# A nanobody against a DUF2493 protein, side chain by side chain

Our target was a DUF2493 domain-containing protein from Hyphomicrobiales: MDIGHGNGVERVAVVGSRERLDRHAVEAAIAALPAGTIVVSGGCRGVDSWAADAARARGLPVTELLPDLGGVRSRGEASRRYHERNQQVVDAADRVIAFVAPSRKGGTEDTIRRAQRAGKPVQIA

Our starting binder was this 122-residue nanobody: QVQLVESGGGLVQPGGSLRLSCAASGFTSGNYFMTWVRQAPGKGPEWIADIFQDPPTIRDDSTKGRFTISRDNAKNTLYLQMTSLKPEDTALYYCTADRMDEDLMRFTITYRGPGTQVTVSS

Co-folded model of the target and the binder:
Amino acid sequence: MDIGHGNGVERVAVVGSRERLDRHAVEAAIAALPAGTIVVSGGCRGVDSWAADAARARGLPVTELLPDLGGVRSRGEASRRYHERNQQVVDAADRVIAFVAPSRKGGTEDTIRRAQRAGKPVQIA
Amino acid sequence: QVQLVESGGGLVQPGGSLRLSCAASGFTSGNYFMTWVRQAPGKGPEWIADIFQDPPTIRDDSTKGRFTISRDNAKNTLYLQMTSLKPEDTALYYCTADRMDEDLMRFTITYRGPGTQVTVSS
Repeated sequence: MDIGHGNGVERVAVVGSRERLDRHAVEAAIAALPAGTIVVSGGCRGVDSWAADAARARGLPVTELLPDLGGVRSRGEASRRYHERNQQVVDAADRVIAFVAPSRKGGTEDTIRRAQRAGKPVQIA
Repeated sequence: QVQLVESGGGLVQPGGSLRLSCAASGFTSGNYFMTWVRQAPGKGPEWIADIFQDPPTIRDDSTKGRFTISRDNAKNTLYLQMTSLKPEDTALYYCTADRMDEDLMRFTITYRGPGTQVTVSS
């Protein structure tokens, strides 16, 4: 029967390096998601935006988590708010699809590490 | 192409006022930390003030109360209002823009204008 109602509705974070230029791969990953999947996006240009766009085009709900930069006065404080947003993305997701660059450095890797620490599955794409 | 172009400099008498402008093109400056920096001959650069959101941060004690930084996001332009100018304010004034590179998780990209000369002479 309908195992996907409460239990089949997943929250899937899609993150990725701006070095990734393969928009079609991101679109294919979104197309493969079960109906009703909630896509969690960090709102960055590139992978994050392509995933959100593709999810909306499929009629999937999108949760977009932007850094809270209100009242930020320093670059250090801004950096902390961006890292907090990465944690919020992981917290809001049941699993993560990560579009990595060959370098395996930067913000996507920060999000992967946070998901692993939280015991949440990470699909490397 | 990203450009920052300063204007409004010139020769002014001590006690005078000037308003410098920094026009940004090729990017939306509201997403950047925008900074006024000055450099006098024989001195290192002095970070005067920056703004990301209001209120701005004034970094240089010698200009507190005399210089005001502001921005007009609709015009993509940064301003420095200078009053009570002193000969010690003589310098090349330029603006910079930097933002978070989310891939590196660092503020790493900075754009810099060629500057506008301010000369305060009696």

Let's begin with the site, numbering each chain sequentially rather than by an antibody scheme. On one side, the target's loop from Leu69 to Ser74 led into a helix bearing Arg75, Ser79, Tyr82 and Arg85. On the other lay its Gly16 to Glu19 stretch, Cys44, Arg45 and the residues around Gly107. The binder's CDR1 and CDR2 loops met the first side, while CDR3 reached across both.

Every structure and outcome here was computed from a model of the interface, and none was measured. Each variant was made from, and compared with, the best design so far, which I'll call the reference.

## Arg75 and the CDR3 contacts

The first variant combined Phe33Ser, Met100Tyr and Asp103Gln. Phe33 had rested against target Arg73, Ser74, Arg75 and Ala78, Met100 against target Ser79 and Tyr82, and Asp103 had hydrogen-bonded to target Ser17 and Gly107. Together, the mutations appeared inconsequential for predicted binding, so the reference stayed. Tyr100 and Gln103 preserved those contacts, but Ser33 touched only Arg75, which lost its bonds to binder Thr35 and Asp50. Gains and losses may have cancelled.

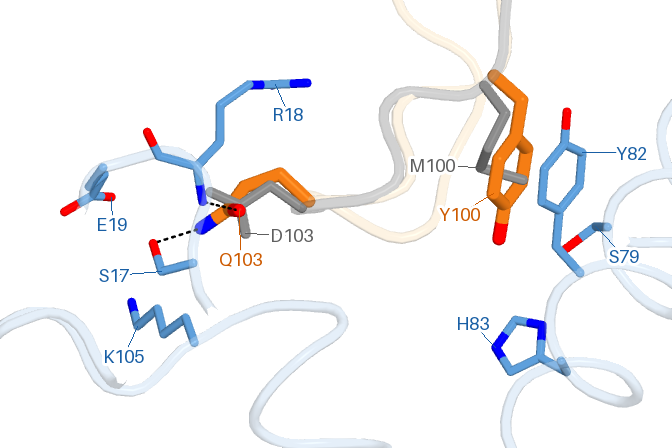
Asp103Gln and Met100Tyr near target Ser17, Arg18, Ser79 and Tyr82, with old side chains gray, new ones orange and target residues blue. Here and below, any dashes link polar atoms that lie close in one sampled model; the text counts only contacts that most of the models share.

Next came Phe33Thr, Thr57Gln and Arg99Asp. Phe33 had covered the target's Arg75 region, Thr57 had grazed target Arg73, and Arg99 had sat near the like charges of target Arg18 and Arg45. This sequence was predicted to bind far more loosely. It had no reliable pose, so we can only suspect that losing the ring outweighed any relief of charge repulsion.

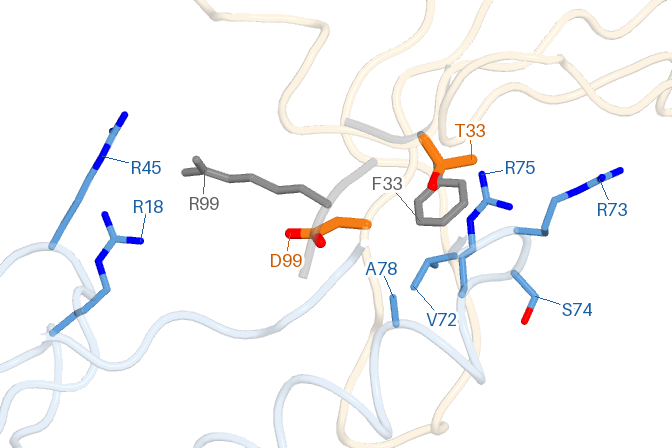
Phe33Thr and Arg99Asp, laid onto the reference pose, with target Arg18, Arg45 and Arg75.

Then we had Thr57Asp, Glu102Ile and Met105Val. Thr57 had skimmed target Arg73, Glu102 had formed a salt bridge with target Arg85, and Met105 had nestled among target Tyr82, His83 and Gly107. Computationally, this binder compared very unfavorably with the reference. Its placement was uncertain, but short, branched side chains may have lacked the reach of glutamate and methionine.

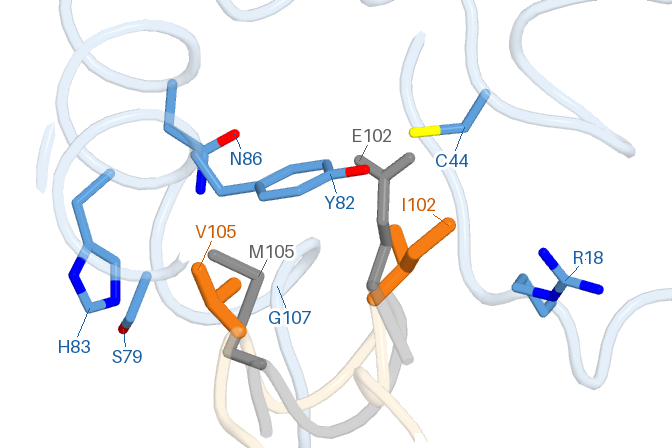
Met105Val and Glu102Ile with target Cys44, Tyr82, His83 and Gly107.

Asp98Glu, on its own, lengthened an acid that had paired with target Arg75. This binder roughly matched the reference in modelled binding and was not kept. The salt bridge survived, suggesting room for either acid, while a backbone hydrogen bond with target Gly107 passed from binder Asp103 to Glu102.

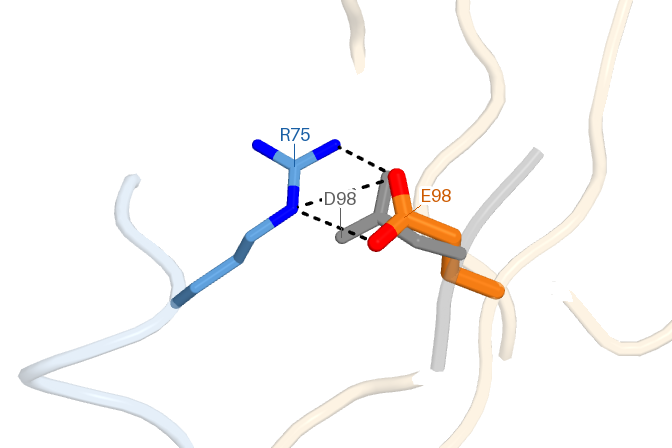
Asp98Glu beside target Arg75.

Now consider Asp50Arg, Asp103Glu and Leu104Ile. Asp50 had also paired with target Arg75, Asp103 had bonded to target Ser17 and Gly107, and Leu104 had lacked a steady partner. The predicted affinity trailed that of the reference. No dependable pose emerged, though placing a positive charge against Arg75 was a plausible cause.

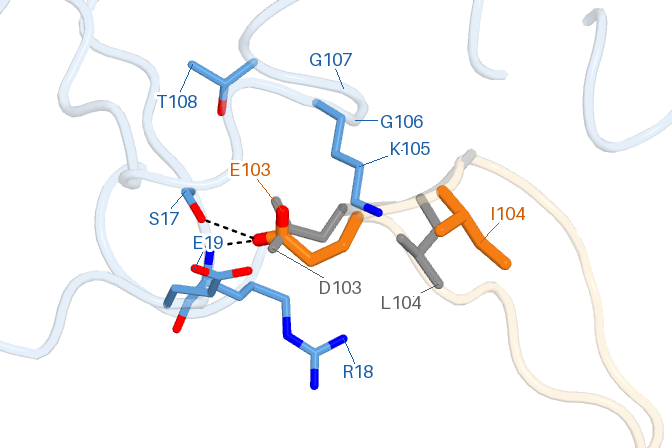
Asp103Glu and Leu104Ile with target Ser17, Glu19 and Gly107.

## The helix face around Tyr82

Met100Phe changed only the side chain lying against target Ser79 and Tyr82. It appeared beneficial to predicted binding, and this variant became the reference. Phe100 kept the same partners, although binder Met105 lost touch with Tyr82. A flat, rigid ring probably suited this surface better than a flexible chain.

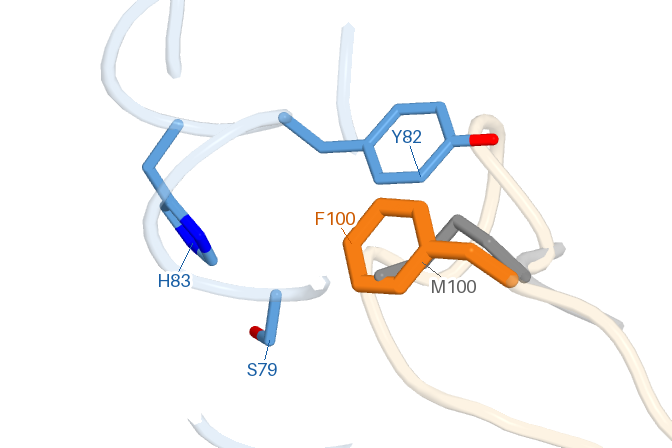
Met100Phe with target Ser79, Tyr82 and His83.

On that background came Glu102Trp, Leu104Ile and Arg106Tyr. Glu102 had touched target Cys44 and Tyr82 and paired with Arg85, while the other two had made no lasting contact. The resulting sequence was predicted to bind more loosely. Trp102 gave up the salt bridge, reached target Arg18 and took over binder Asp103's backbone bond to target Gly107. Tyr106 met target Gly76 and Ser79, while binder Phe33 lost target Arg73. These mixed changes did not clearly explain the decline.

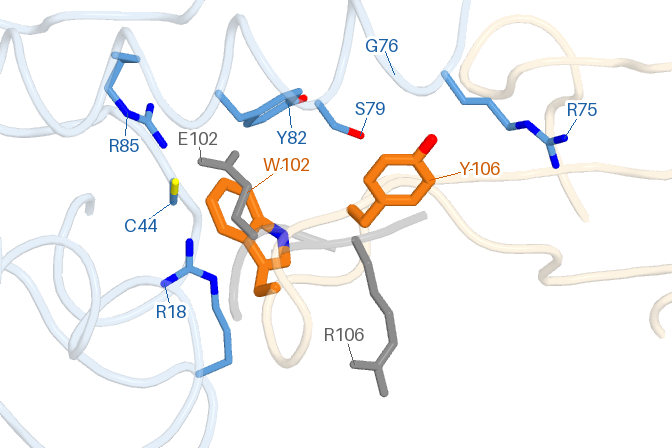
Glu102Trp and Arg106Tyr with target Arg18, Cys44, Ser79 and Tyr82.

Phe33Asn, Asp103Arg and Met105Trp followed. Phe33 had lain over the target's Arg75 region, Asp103 beside target Arg18 and Glu19, and Met105 against target His83, Gly106 and Gly107. Computationally, this binder fared far worse than the reference, and it could not be placed with confidence. Lost packing at 33, repulsion from Arg18 and crowding at 105 were all candidates.

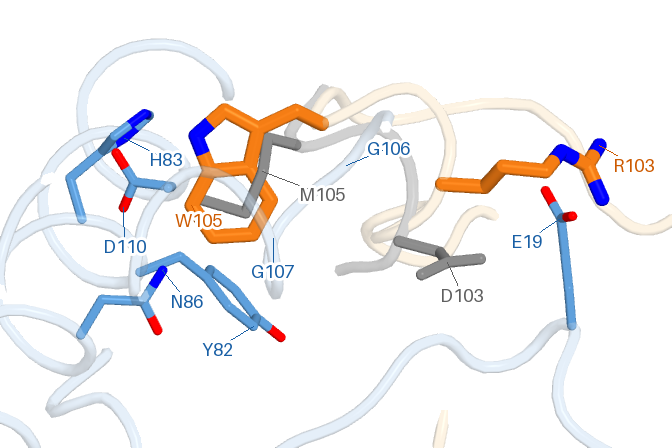
Met105Trp and Asp103Arg with target Glu19, His83 and Gly107.

Another variant carried Phe33Trp, Asp98Gln and Phe100Leu. Phe33 and Asp98 had both engaged target Arg75, by packing and by charge, and Phe100 had covered target Ser79 and Tyr82. This binder greatly underperformed the reference in predicted binding. Its pose was unresolved; neutralizing a partner of Arg75 may have hurt, as may either change of shape.

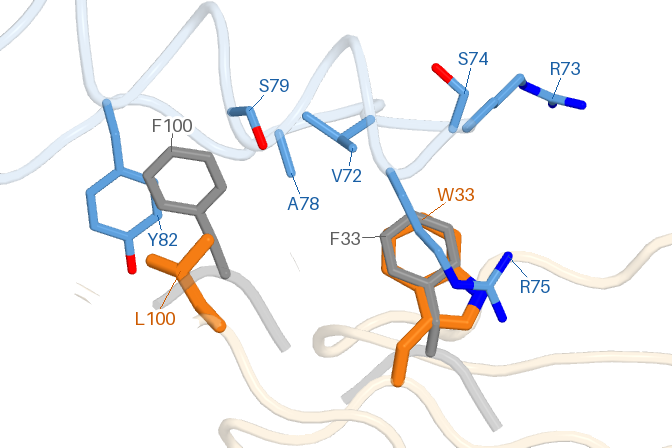
Phe33Trp and Phe100Leu with target Arg75, Ala78, Ser79 and Tyr82.

Met105Thr came alone, replacing the side chain tucked against target His83, Gly106 and Gly107. The computed affinity fell far below that of the reference. There was no trustworthy pose, but here the loss belonged to one mutation. Threonine, short, branched and polar, probably could not fill the space that methionine had occupied.

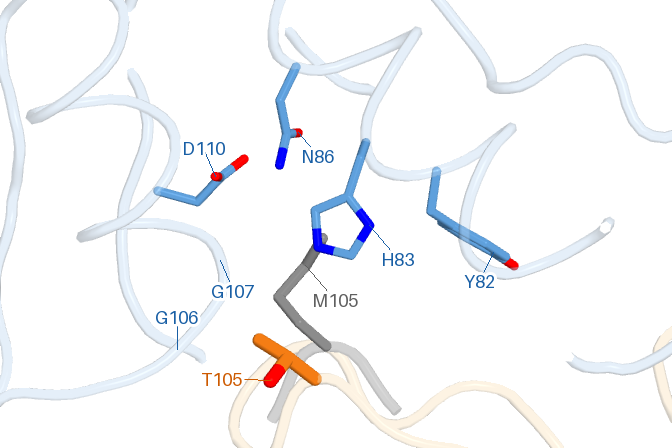
Met105Thr with target His83, Gly106 and Gly107.

Phe100Ile exchanged the ring on target Ser79 and Tyr82 for a branched aliphatic group. It appeared detrimental to predicted binding. Ile100 kept both partners, and nearby binder residues even gained contacts, so the contacts alone did not account for the result. My inference is that shape mattered here beyond simple hydrophobicity.

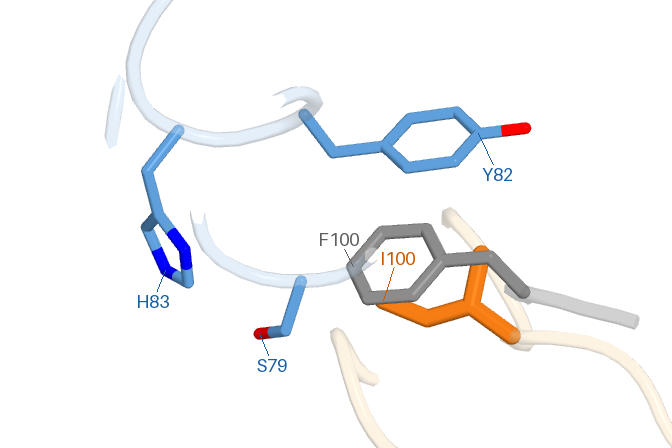
Phe100Ile with target Ser79, Tyr82 and His83.

## The binder's acids and the target's loops

Take Phe33Leu, Asp50Ile and Asp103Ala together. Phe33 and Asp50 had held target Arg75, while Asp103 had touched target Arg18 and bonded to Gly107. This sequence was predicted to bind much more loosely. Leu33 retained only Arg75, Ile50 lay against target Ser74 with no salt bridge, and Ala103 merely brushed target Gly106. Binder Thr35 and Gln53 lost their hydrogen bonds too, so stripping polar contacts from both sides of the site was a likely cost.

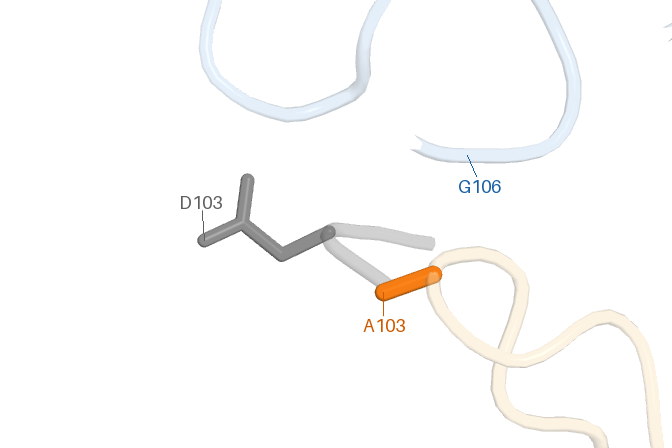
Asp103Ala near target Gly106, with the old binder laid onto the new pose.

Asp50Gln, Asp101Gln and Asp103Gln turned three acids into amides. Asp50 had formed a salt bridge with target Arg75 and Asp101 with target Arg18, which Asp103 had also touched. Computationally, this binder bound unfavorably compared with the reference. Gln50 still hydrogen-bonded to Arg75, but Gln101 disengaged and Gln103 made only glancing contact. Neutral amides seemed poor substitutes, collectively, for charges facing arginines.

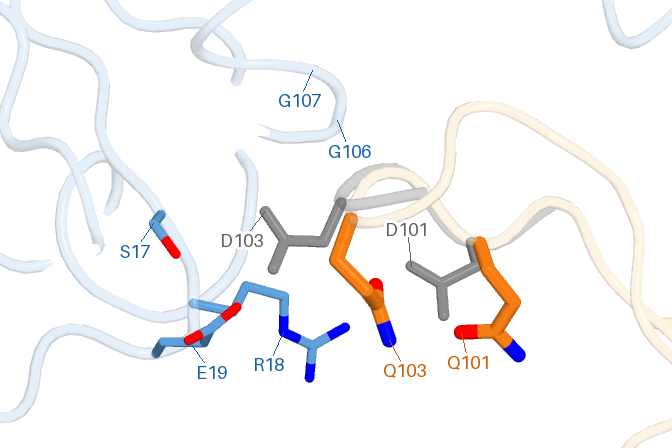
Asp103Gln and Asp101Gln with target Ser17, Arg18 and Gly107.

Next were Pro55Glu, Asp98Glu and Glu102Trp. Pro55 had leaned on target Arg73, Asp98 had paired with target Arg75, and Glu102 with target Arg85. This binder outperformed the reference in modelled binding and took its place. Glu55 added a salt bridge to Arg73, and Glu98 both paired with and lay against Arg75. Trp102 settled among target Arg18, Cys44, Asn86, Gly107 and Thr108, hydrogen-bonding to Thr108 and the backbones of target Gly16 and Gly107. That fit was more extensive than in the earlier Trp102 variant and may have helped, but no single mutation could claim the gain.

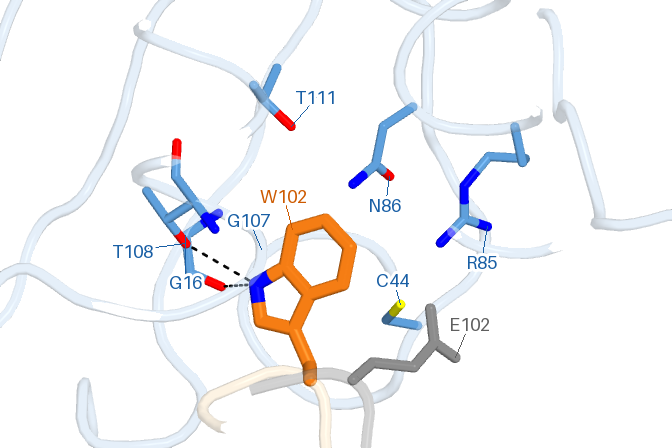
Glu102Trp with target Gly16, Cys44, Asn86, Gly107 and Thr108.

## CDR2 and the later stretch of CDR3

Ile109Val trimmed a residue that had no consistent contact with the target. The predicted affinity about equalled that of the reference, so Ile109 stayed. Val109 was likewise unengaged, which probably explained the indifference, although binder Phe107 lost contact with target Tyr82.

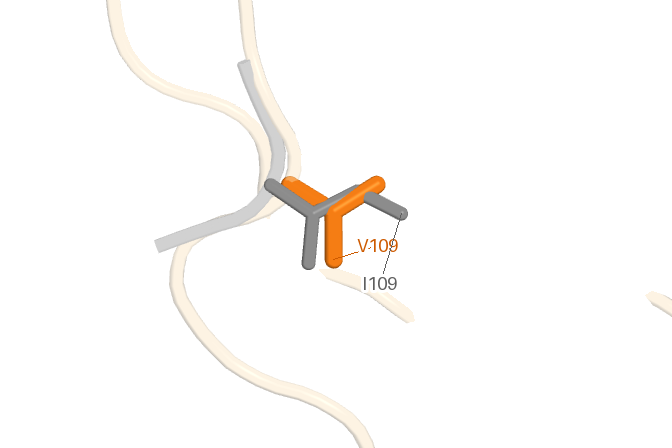
Ile109Val, with no target residue close enough to be drawn.

Then came Gln53Leu, Glu55Ser and Trp102Glu. Gln53 had brushed target Leu69 and Gly70, Glu55 had paired with target Arg73, and Trp102 had sat among target Gly16, Cys44 and Thr108. The combination appeared detrimental to predicted binding. Leu53 rested on Leu69 and Glu102 regained target Arg85, but Ser55 made no salt bridge, and binder Asp103 lost target Ser17. The gains probably could not repay these losses and that of the tryptophan's network.

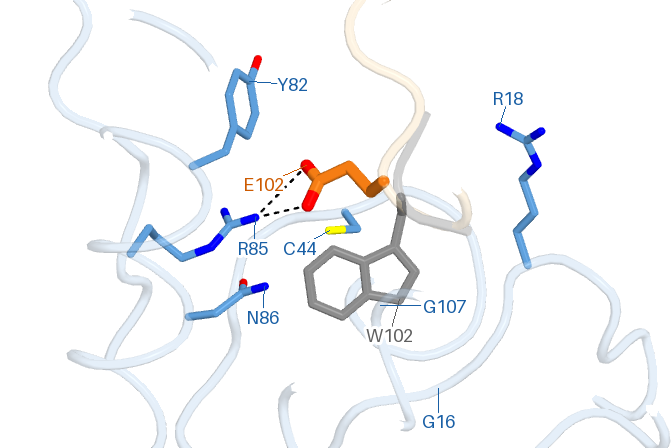
Trp102Glu with target Gly16, Cys44, Tyr82 and Arg85.

Leu104Ile, Arg106Tyr and Thr108Val altered the binder's rim. Leu104 had grazed target Lys105 and Gly106, Arg106 had grazed target Ser79, and binder Thr108 had lacked a steady partner. This sequence was predicted to bind more tightly and became the reference. Tyr106 lay against target Arg75 and Ser79, and binder Met105 gained a backbone hydrogen bond to Ser79, while Ile104 and Val108 remained peripheral. The tyrosine was a plausible contributor, though never tested alone. Notice that the first two mutations had also been in a losing variant, so context seemed to matter.

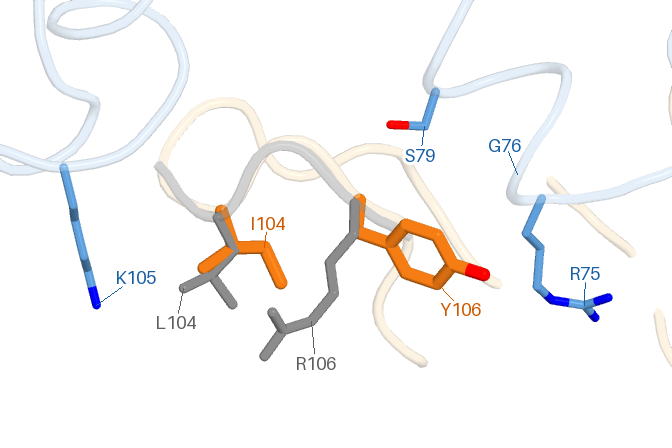
Arg106Tyr and Leu104Ile with target Arg75, Ser79 and Lys105.

Now take Asp50Ile, Glu55Asp and Phe107Val. Asp50 had paired with target Arg75, Glu55 by this point had rested on target Gly71, and Phe107 had pressed against target Arg75 and Ala78. Computationally, this binder bound far less favorably than the reference. No convincing pose was found, but removing both a charge and a ring from around Arg75 was a likely reason.

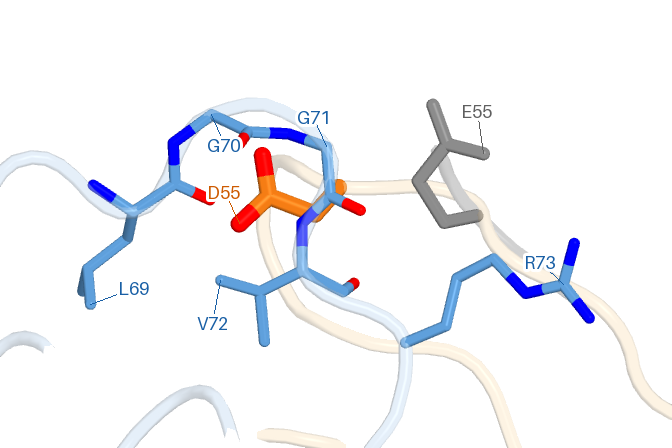
Glu55Asp, laid onto the reference pose, with the target loop from Leu69 to Arg73.

## What this target wants from a binder

The best design carried Pro55Glu, Asp98Glu, Met100Phe, Glu102Trp, Leu104Ile, Arg106Tyr and Thr108Val. It was predicted to bind far better than the start, with moderate confidence in its modelled interface.

Its sequence was: QVQLVESGGGLVQPGGSLRLSCAASGFTSGNYFMTWVRQAPGKGPEWIADIFQDEPTIRDDSTKGRFTISRDNAKNTLYLQMTSLKPEDTALYYCTAERFDWDIMYFVITYRGPGTQVTVSS

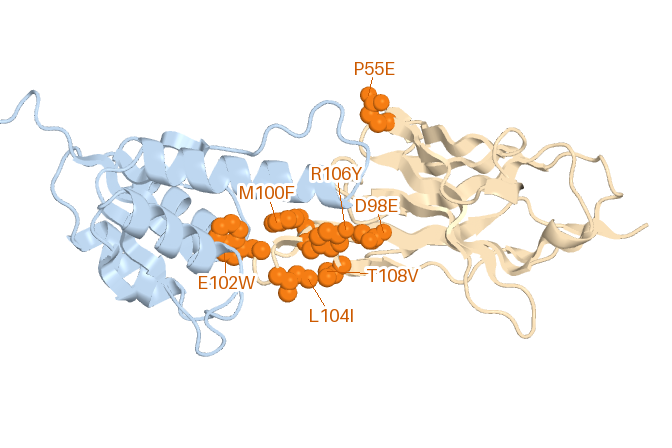
The final complex, with the target pale blue, the binder pale orange and side chains that differ from the start as orange spheres.

So what did the predictions favor? First, they favored surrounding target Arg75 with acids and rings: the binder's Asp50, either acid at 98, and Phe33 and Phe107, supported by a hydrogen bond from Thr35. Second, along the target helix, they favored phenylalanine at binder position 100 over methionine or isoleucine, and methionine at 105 over threonine. Those two preferences rested on single mutations and were the firmest.

Third, they favored binder Trp102 near target Gly16 and Thr108, and binder Tyr106 against target Ser79, but only in certain combinations. Binder Asp103 supplied hydrogen bonds to the target's Ser17 loop. Binder Glu55 also arrived with an improvement, though its salt bridge did not persist.

The predictions argued against neutralizing or reversing the acids facing target Arg75, and against shortening binder Met105. Replacing binder Phe33 usually accompanied large losses, although one combination tolerated serine. Above all, they favored adding aromatic contact through CDR3 while keeping the charge pairs around Arg75 intact.